The target is the small subunit of molybdopterin converting factor from an unclassified Hydrogenobaculum.

Target sequence: MKIVYFSILKERIGAFEEFEFDGTEEELKAYLCNKYPHLCDIIKSSRFAKENEYVKEFKNSDTVFAIPPVSGG

Starting nanobody, numbered sequentially rather than by an antibody scheme: QVKLQESGGGLVQPGESLTLSCAVSVRLSSILLMGWYRQAPGKQREMVASIFNDGVTDYLDSVKGRFTVSRDNTKNTVKLQMNSLKPEDTAIYYCNAIRSPDSGDYEYWGQGTQVTVSS

Every structure and binding change described here is a computational prediction, not an experimental observation.

Were the binder to take on Asp54Thr in CDR2 and Glu107Asp in CDR3, the predicted result would be weaker binding. In the starting design, our first baseline, Asp54 forms a salt bridge with target Arg47 and rests against target Tyr54, while Glu107 lies against target Phe6. Threonine gives up the charge, and aspartate has a shorter reach than glutamate. Either could matter, but the variant has no reliably modelled pose to check.

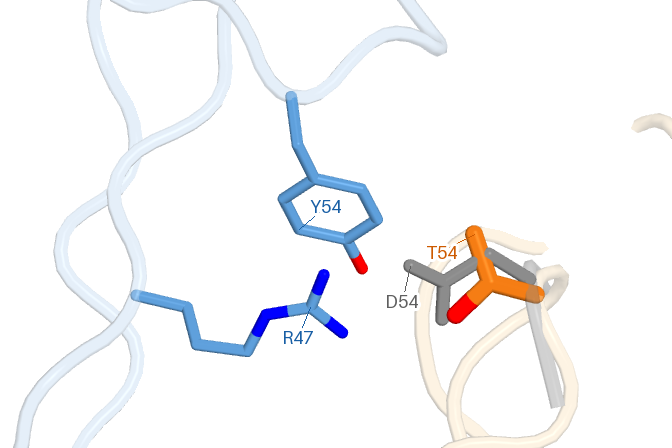
Asp54Thr near target Arg47 and Tyr54, overlaid on the baseline's pose, with the old side chain gray, the new one orange and target residues blue. In every panel, a dashed line is a polar contact in that particular model; the text follows the consensus of the predictions, so the two can differ.

Carrying Ser30Thr in CDR1 and Ser100Gly in CDR3, the binder is predicted to bind much like the baseline. Ser30 only grazes target Asn52, whereas Thr30 makes a backbone hydrogen bond to it. Gly100 also makes one to that residue, replacing serine's packing and hydrogen bond with target Glu51. The gains and losses may simply cancel, and neither substitution is kept.

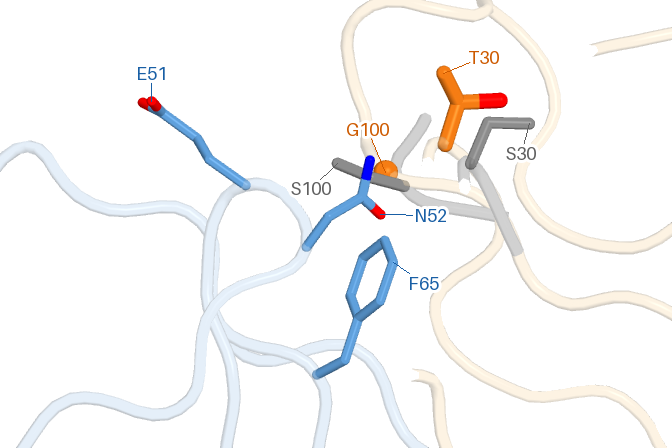
Ser100Gly and Ser30Thr beside target Glu51, Asn52 and Phe65.

Next is the binder carrying Asn53Ser in CDR2 with Ser100Gly and Pro101Gly in CDR3, which outperforms the baseline in predicted binding. Ser53 gives up asparagine's hydrogen bond to the backbone of target Asn52, while Gly100 again trades target Glu51 for a backbone bond to Asn52. Pro101 sat against target Phe65, which Gly101 only brushes. Elsewhere, binder Leu33 gains contact with target Ile67, and binder Asp54, Val56 and Ile98 lose their packing against target Tyr54, Arg47 and Phe65, respectively.

Those contacts do not obviously add up to a gain. Two adjacent glycines may let CDR3 settle more comfortably, though no single substitution can take the credit. All three enter the baseline.

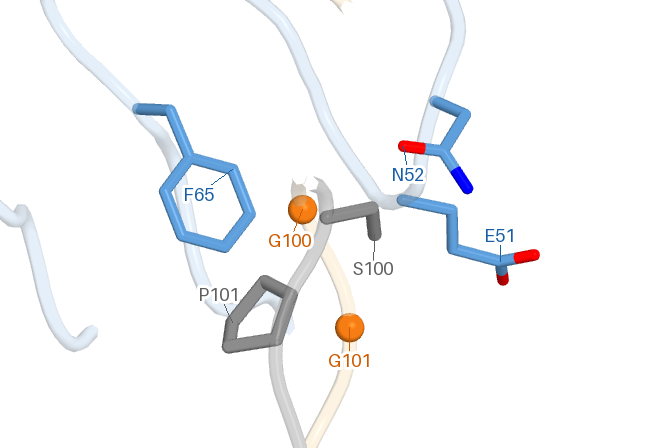
Ser100Gly and Pro101Gly with target Glu51, Asn52 and Phe65.

With Leu33Pro in CDR1 and Gly100Ile in CDR3 in place, modelled binding is weaker than for the baseline. Pro33 still meets target Ile67, but its neighbor Leu32 loses a backbone hydrogen bond to target Tyr54, perhaps because proline constrains the loop. Ile100 lies against target Glu51 and Phe65 at the expense of the backbone bond to Asn52. The added packing, including binder Val56 returning to target Arg47, apparently does not compensate, so the baseline stands.

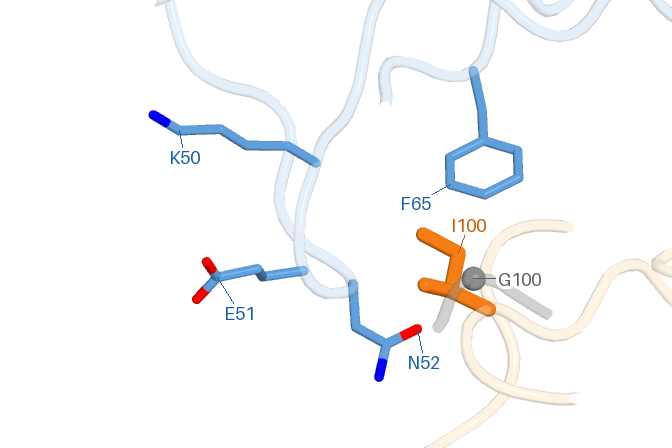
Gly100Ile among target Lys50, Glu51, Asn52 and Phe65.

Let's talk about Phe52Ile and Tyr59Ser, both in CDR2. Together they are predicted to help binding. Phe52 spanned target Arg47, Tyr54 and Ile67, and the smaller isoleucine keeps only Tyr54. Position 59 stays at the fringe, with serine skimming target Val70 and Ser71 where tyrosine skimmed Val70. One reading is that an aromatic ring at binder position 52 is too bulky for its surroundings, however many neighbors it touches. Both substitutions are carried forward.

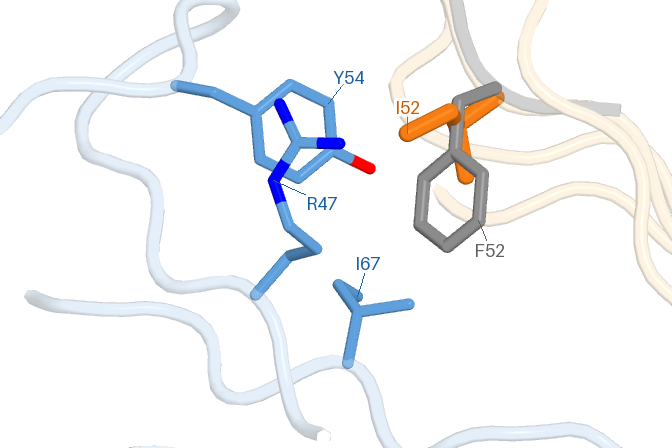
Phe52Ile facing target Arg47, Tyr54 and Ile67.

The model's output for Ser50Leu in CDR2 with Arg99Tyr in CDR3 is severely impaired binding. In the baseline, Ser50 makes only glancing contact with target Val70, as Arg99 does with target Asn52. No dependable pose emerges for the variant, so the cause is uncertain. Leucine may need more room than is available, or the tyrosine may reshape CDR3. The pair is dropped.

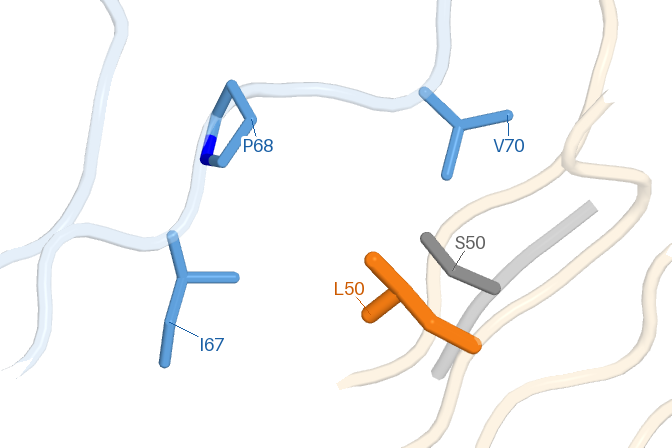
Ser50Leu near target Ile67, Pro68 and Val70.

Were the binder to adopt Ser30Asp and Gly100Asn, the expected result would be a decline in binding. Asp30, like serine, hardly reaches target Asn52, so it adds a charge with no evident partner. Asn100 keeps the backbone hydrogen bond to target Asn52 and adds packing against Phe65. The contacts alone do not explain the decline, though the loop may accommodate a larger residue at 100 poorly. The baseline is unchanged.

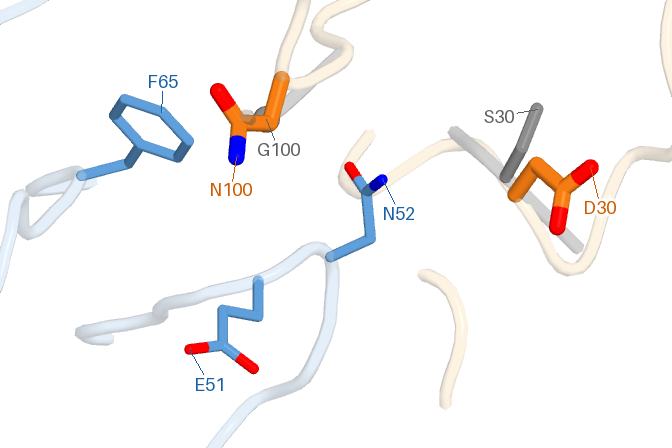
Gly100Asn and Ser30Asp alongside target Glu51, Asn52 and Phe65.

Carrying Leu32Phe in CDR1 along with Ile52Phe and Gly101Pro, the binder is predicted to bind far worse than the baseline. Leu32 nestles among target Ala49, Asn52, Glu53, Tyr54 and Phe65, with a backbone hydrogen bond to Tyr54. Phe32 loses that bond and the packing against Glu53 and Tyr54, and binder Gly100 loses its bond to target Asn52.

Meanwhile, Phe52 shifts from target Tyr54 to Arg47 and Ile67, and Pro101 presses on target Glu51, Thr63 and Phe65. Bulkier side chains and a stiffer loop plausibly disturb the backbone's fit, and none of the three is kept.

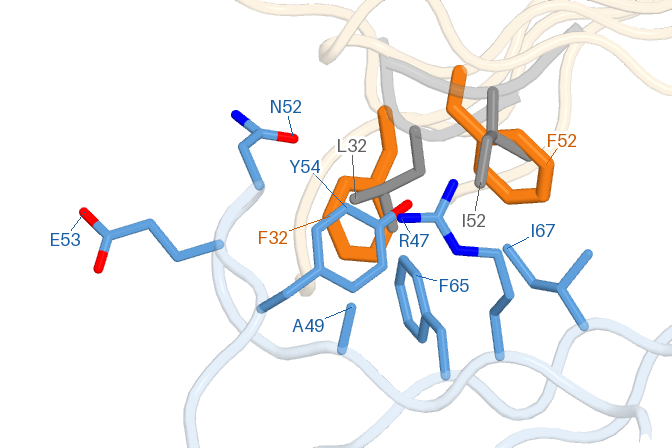
Leu32Phe and Ile52Phe amid target Arg47, Ala49, Asn52, Glu53, Tyr54, Phe65 and Ile67.

Now comes the binder carrying Ile52Phe, Ser59Tyr and Gly101Pro, all returns to starting residues, which falls far short of the baseline in computed binding. Phe52 regains target Arg47 and Ile67 alongside Tyr54, while Tyr59 and Pro101 touch the target only lightly. As in the previous variant, binder Ile98 moves from target Ile67 to Phe65. Because Leu32 is intact this time, suspicion falls on the shared Phe52 and Pro101, although Tyr59 may contribute. The baseline stays.

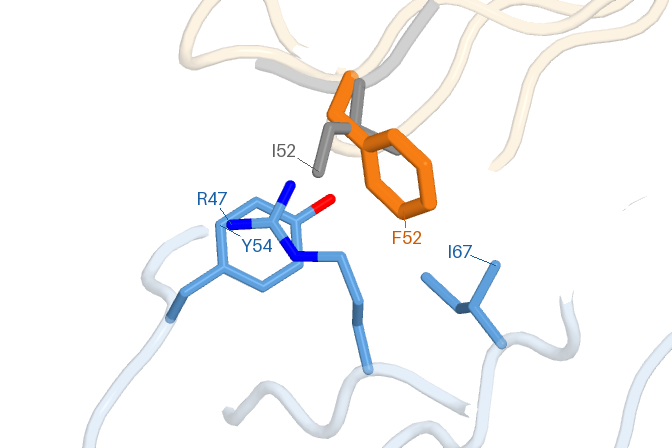
Ile52Phe next to target Arg47, Tyr54 and Ile67.

With Ser59Asp and Gly100Leu in place, predicted binding is much weaker than for the baseline. Asp59 puts a charge at the edge of the target's nonpolar Val70 and no longer grazes Ser71. Leu100 retains the backbone bond to target Asn52, and both it and binder Ile98 now lean on target Phe65. Isoleucine, asparagine and leucine at 100 have each reached that ring in a variant that fares worse, which suggests the position should stay small, though none was tried alone. This pair is set aside.

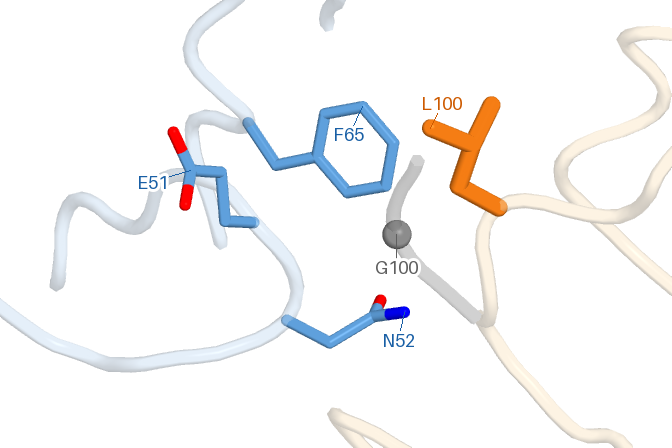
Gly100Leu with target Glu51, Asn52 and Phe65.

Let's turn to Ser50Thr and Ile52Ser in CDR2. In the prediction, they help binding. Threonine's extra methyl group turns a glancing touch on target Val70 into real packing. Ser52 keeps isoleucine's contact with target Tyr54 and adds a hydrogen bond to Arg47, which a hydrocarbon side chain cannot offer. Binder Val56 also regains target Arg47, and binder Asp102 gains a hydrogen bond to target Thr63. Small hydroxyl-bearing residues seem to suit this partly polar surface, and both join the baseline.

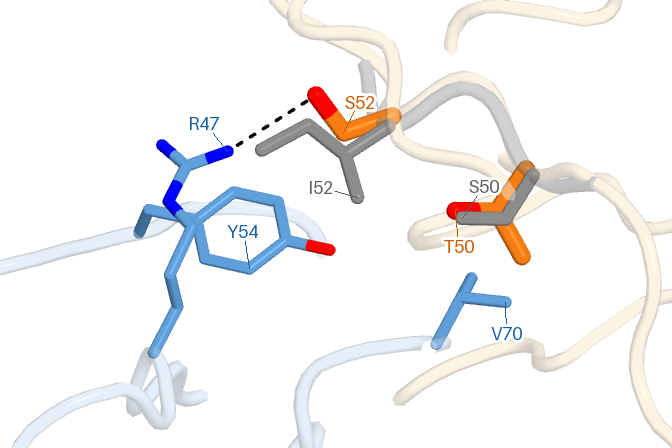
Ile52Ser and Ser50Thr beside target Arg47, Tyr54 and Val70.

For Thr50Ile in CDR2 with Tyr106Met in CDR3, the model reports greatly impaired binding. The baseline's Tyr106 lies across target Val4, Phe6 and Phe65, a hydrophobic patch that a flat ring probably covers better than a flexible methionine. Isoleucine also removes the hydroxyl and adds bulk where Thr50 meets target Val70. With no trustworthy pose for the variant, both explanations remain guesses, and neither substitution is retained.

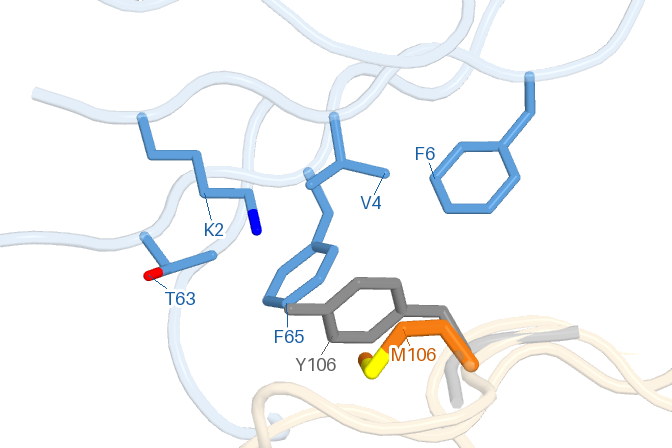
Tyr106Met overlaid on the baseline's pose, with target Lys2, Val4, Phe6, Thr63 and Phe65.

Were the binder to take on Ser53Ala and Asp54Gln in CDR2, the computed result would be a large loss of binding. Ala53 loses serine's faint contacts with target Asn52 and Tyr54. Neutral Gln54 cannot keep the salt bridge to target Arg47, and binder Ser52 and Val56 lose their hold on that arginine too. Even the backbone bond from binder Leu32 to target Tyr54 disappears. The salt bridge may therefore help organize its surroundings, and the baseline keeps it.

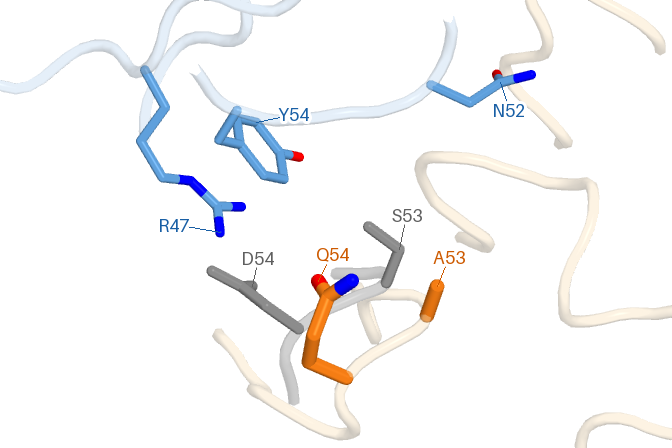
Asp54Gln and Ser53Ala near target Arg47, Asn52 and Tyr54.

Carrying Leu33Phe and Ser59Tyr, the binder is expected to bind far worse than the baseline. Phe33 meets target Ile67 as leucine did, and Tyr59 skims target Val70 and Ser71 as serine did. The one contact lost is between binder Leu32 and target Glu53, which hardly explains so large a drop. Crowding by either new ring is possible. The variant is discarded.

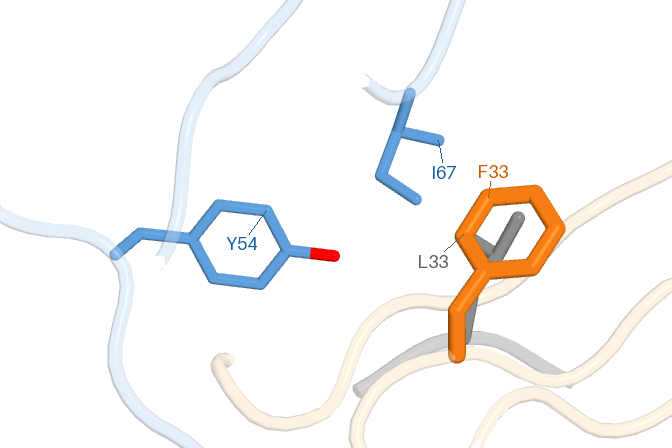
Leu33Phe alongside target Tyr54 and Ile67.

Consider the binder carrying Asp54Gln and Asp58Trp in CDR2, which underperforms the baseline by a wide margin in predicted binding. Glutamine again removes the charge that pairs with target Arg47. Asp58 sits against target Val70 and hydrogen bonds to its backbone, an arrangement that bulky tryptophan is unlikely to reproduce. The variant cannot be placed with confidence, so the loss of both polar anchors is an inference. Both aspartates stay.

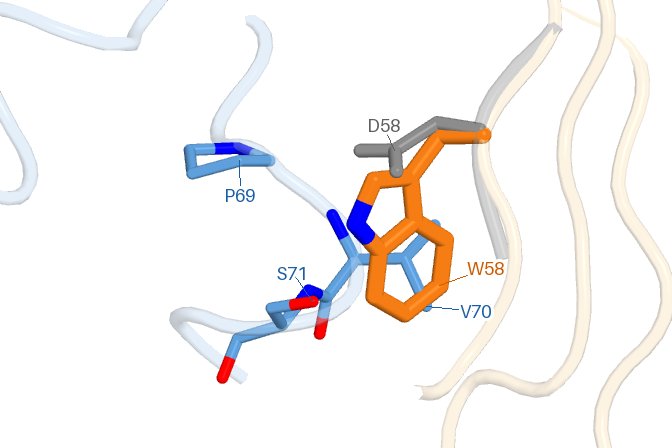
Asp58Trp superimposed on the baseline's pose, near target Pro69, Val70 and Ser71.

With Leu33Pro, Gly101Val and Glu107Gly in place, modelled binding is far weaker than for the baseline. Before the change, Leu33 rests on target Ile67, Gly101 passes lightly by target Glu51, Thr63 and Phe65, and Glu107 lies against target Phe6. Proline and valine restrict the backbone, while glycine at 107 removes the side chain altogether. Any of these could hurt, but the pose is too uncertain to say which, and none is adopted.

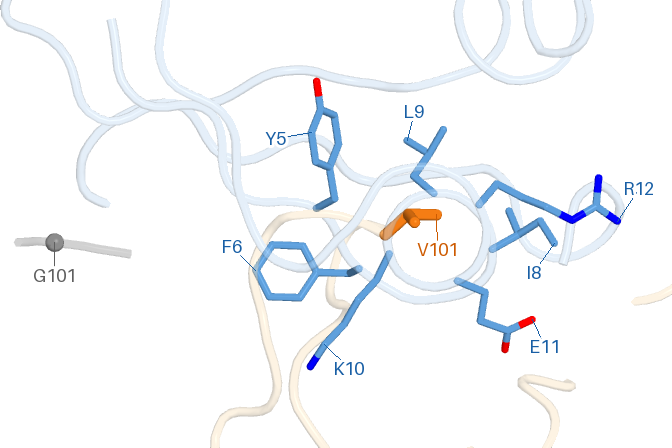
Gly101Val laid onto the baseline's pose, with target Tyr5, Phe6, Ile8, Leu9, Lys10, Glu11 and Arg12.

The best design overall combines Ser50Thr, Phe52Ser, Asn53Ser, Tyr59Ser, Ser100Gly and Pro101Gly. It is predicted to bind far better than the starting nanobody, and its interface is modelled with confidence.

Final sequence: QVKLQESGGGLVQPGESLTLSCAVSVRLSSILLMGWYRQAPGKQREMVATISSDGVTDSLDSVKGRFTVSRDNTKNTVKLQMNSLKPEDTAIYYCNAIRGGDSGDYEYWGQGTQVTVSS

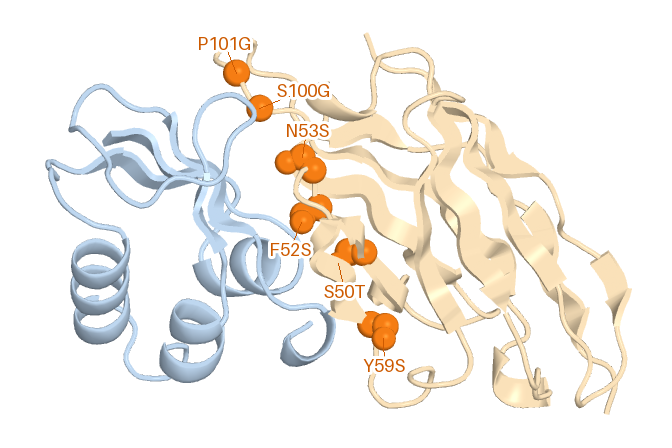
The whole final complex, with the target pale blue, the binder pale orange and side chains that differ from the start as orange spheres.

The predictions favor a binder that keeps its hydrophobic contacts. In CDR1, that means Leu32 against the target patch around Ala49, Tyr54 and Phe65, with its backbone bond to Tyr54 intact, and Leu33 on target Ile67. In CDR3, Ile98 covers target Phe6 and Ile67, aromatic Tyr106 covers target Val4, Phe6 and Phe65, and the long side chain of Glu107 also reaches Phe6.

In CDR2 they favor compact, mostly polar side chains. Target Arg47 is met by a negative charge at binder position 54, a small hydroxyl at 52 and valine at 56. Target Val70 is surrounded by binder Thr50 and hydrogen-bonding Asp58, together with framework residues Met47 and Leu60. Serines at binder positions 53 and 59 and glycines at 100 and 101 complete the preferred pattern.

The predictions disfavor variants that neutralize binder Asp54, replace Asp58 or Tyr106, put proline at 33, bring aromatic rings to 32, 33, 52 or 59, or place large side chains at 50, 100 or 101. Since the substitutions always come in groups, these are trends rather than isolated effects. Taken together, they suggest that this target rewards small residues and well-placed polar bonds more than extra bulk.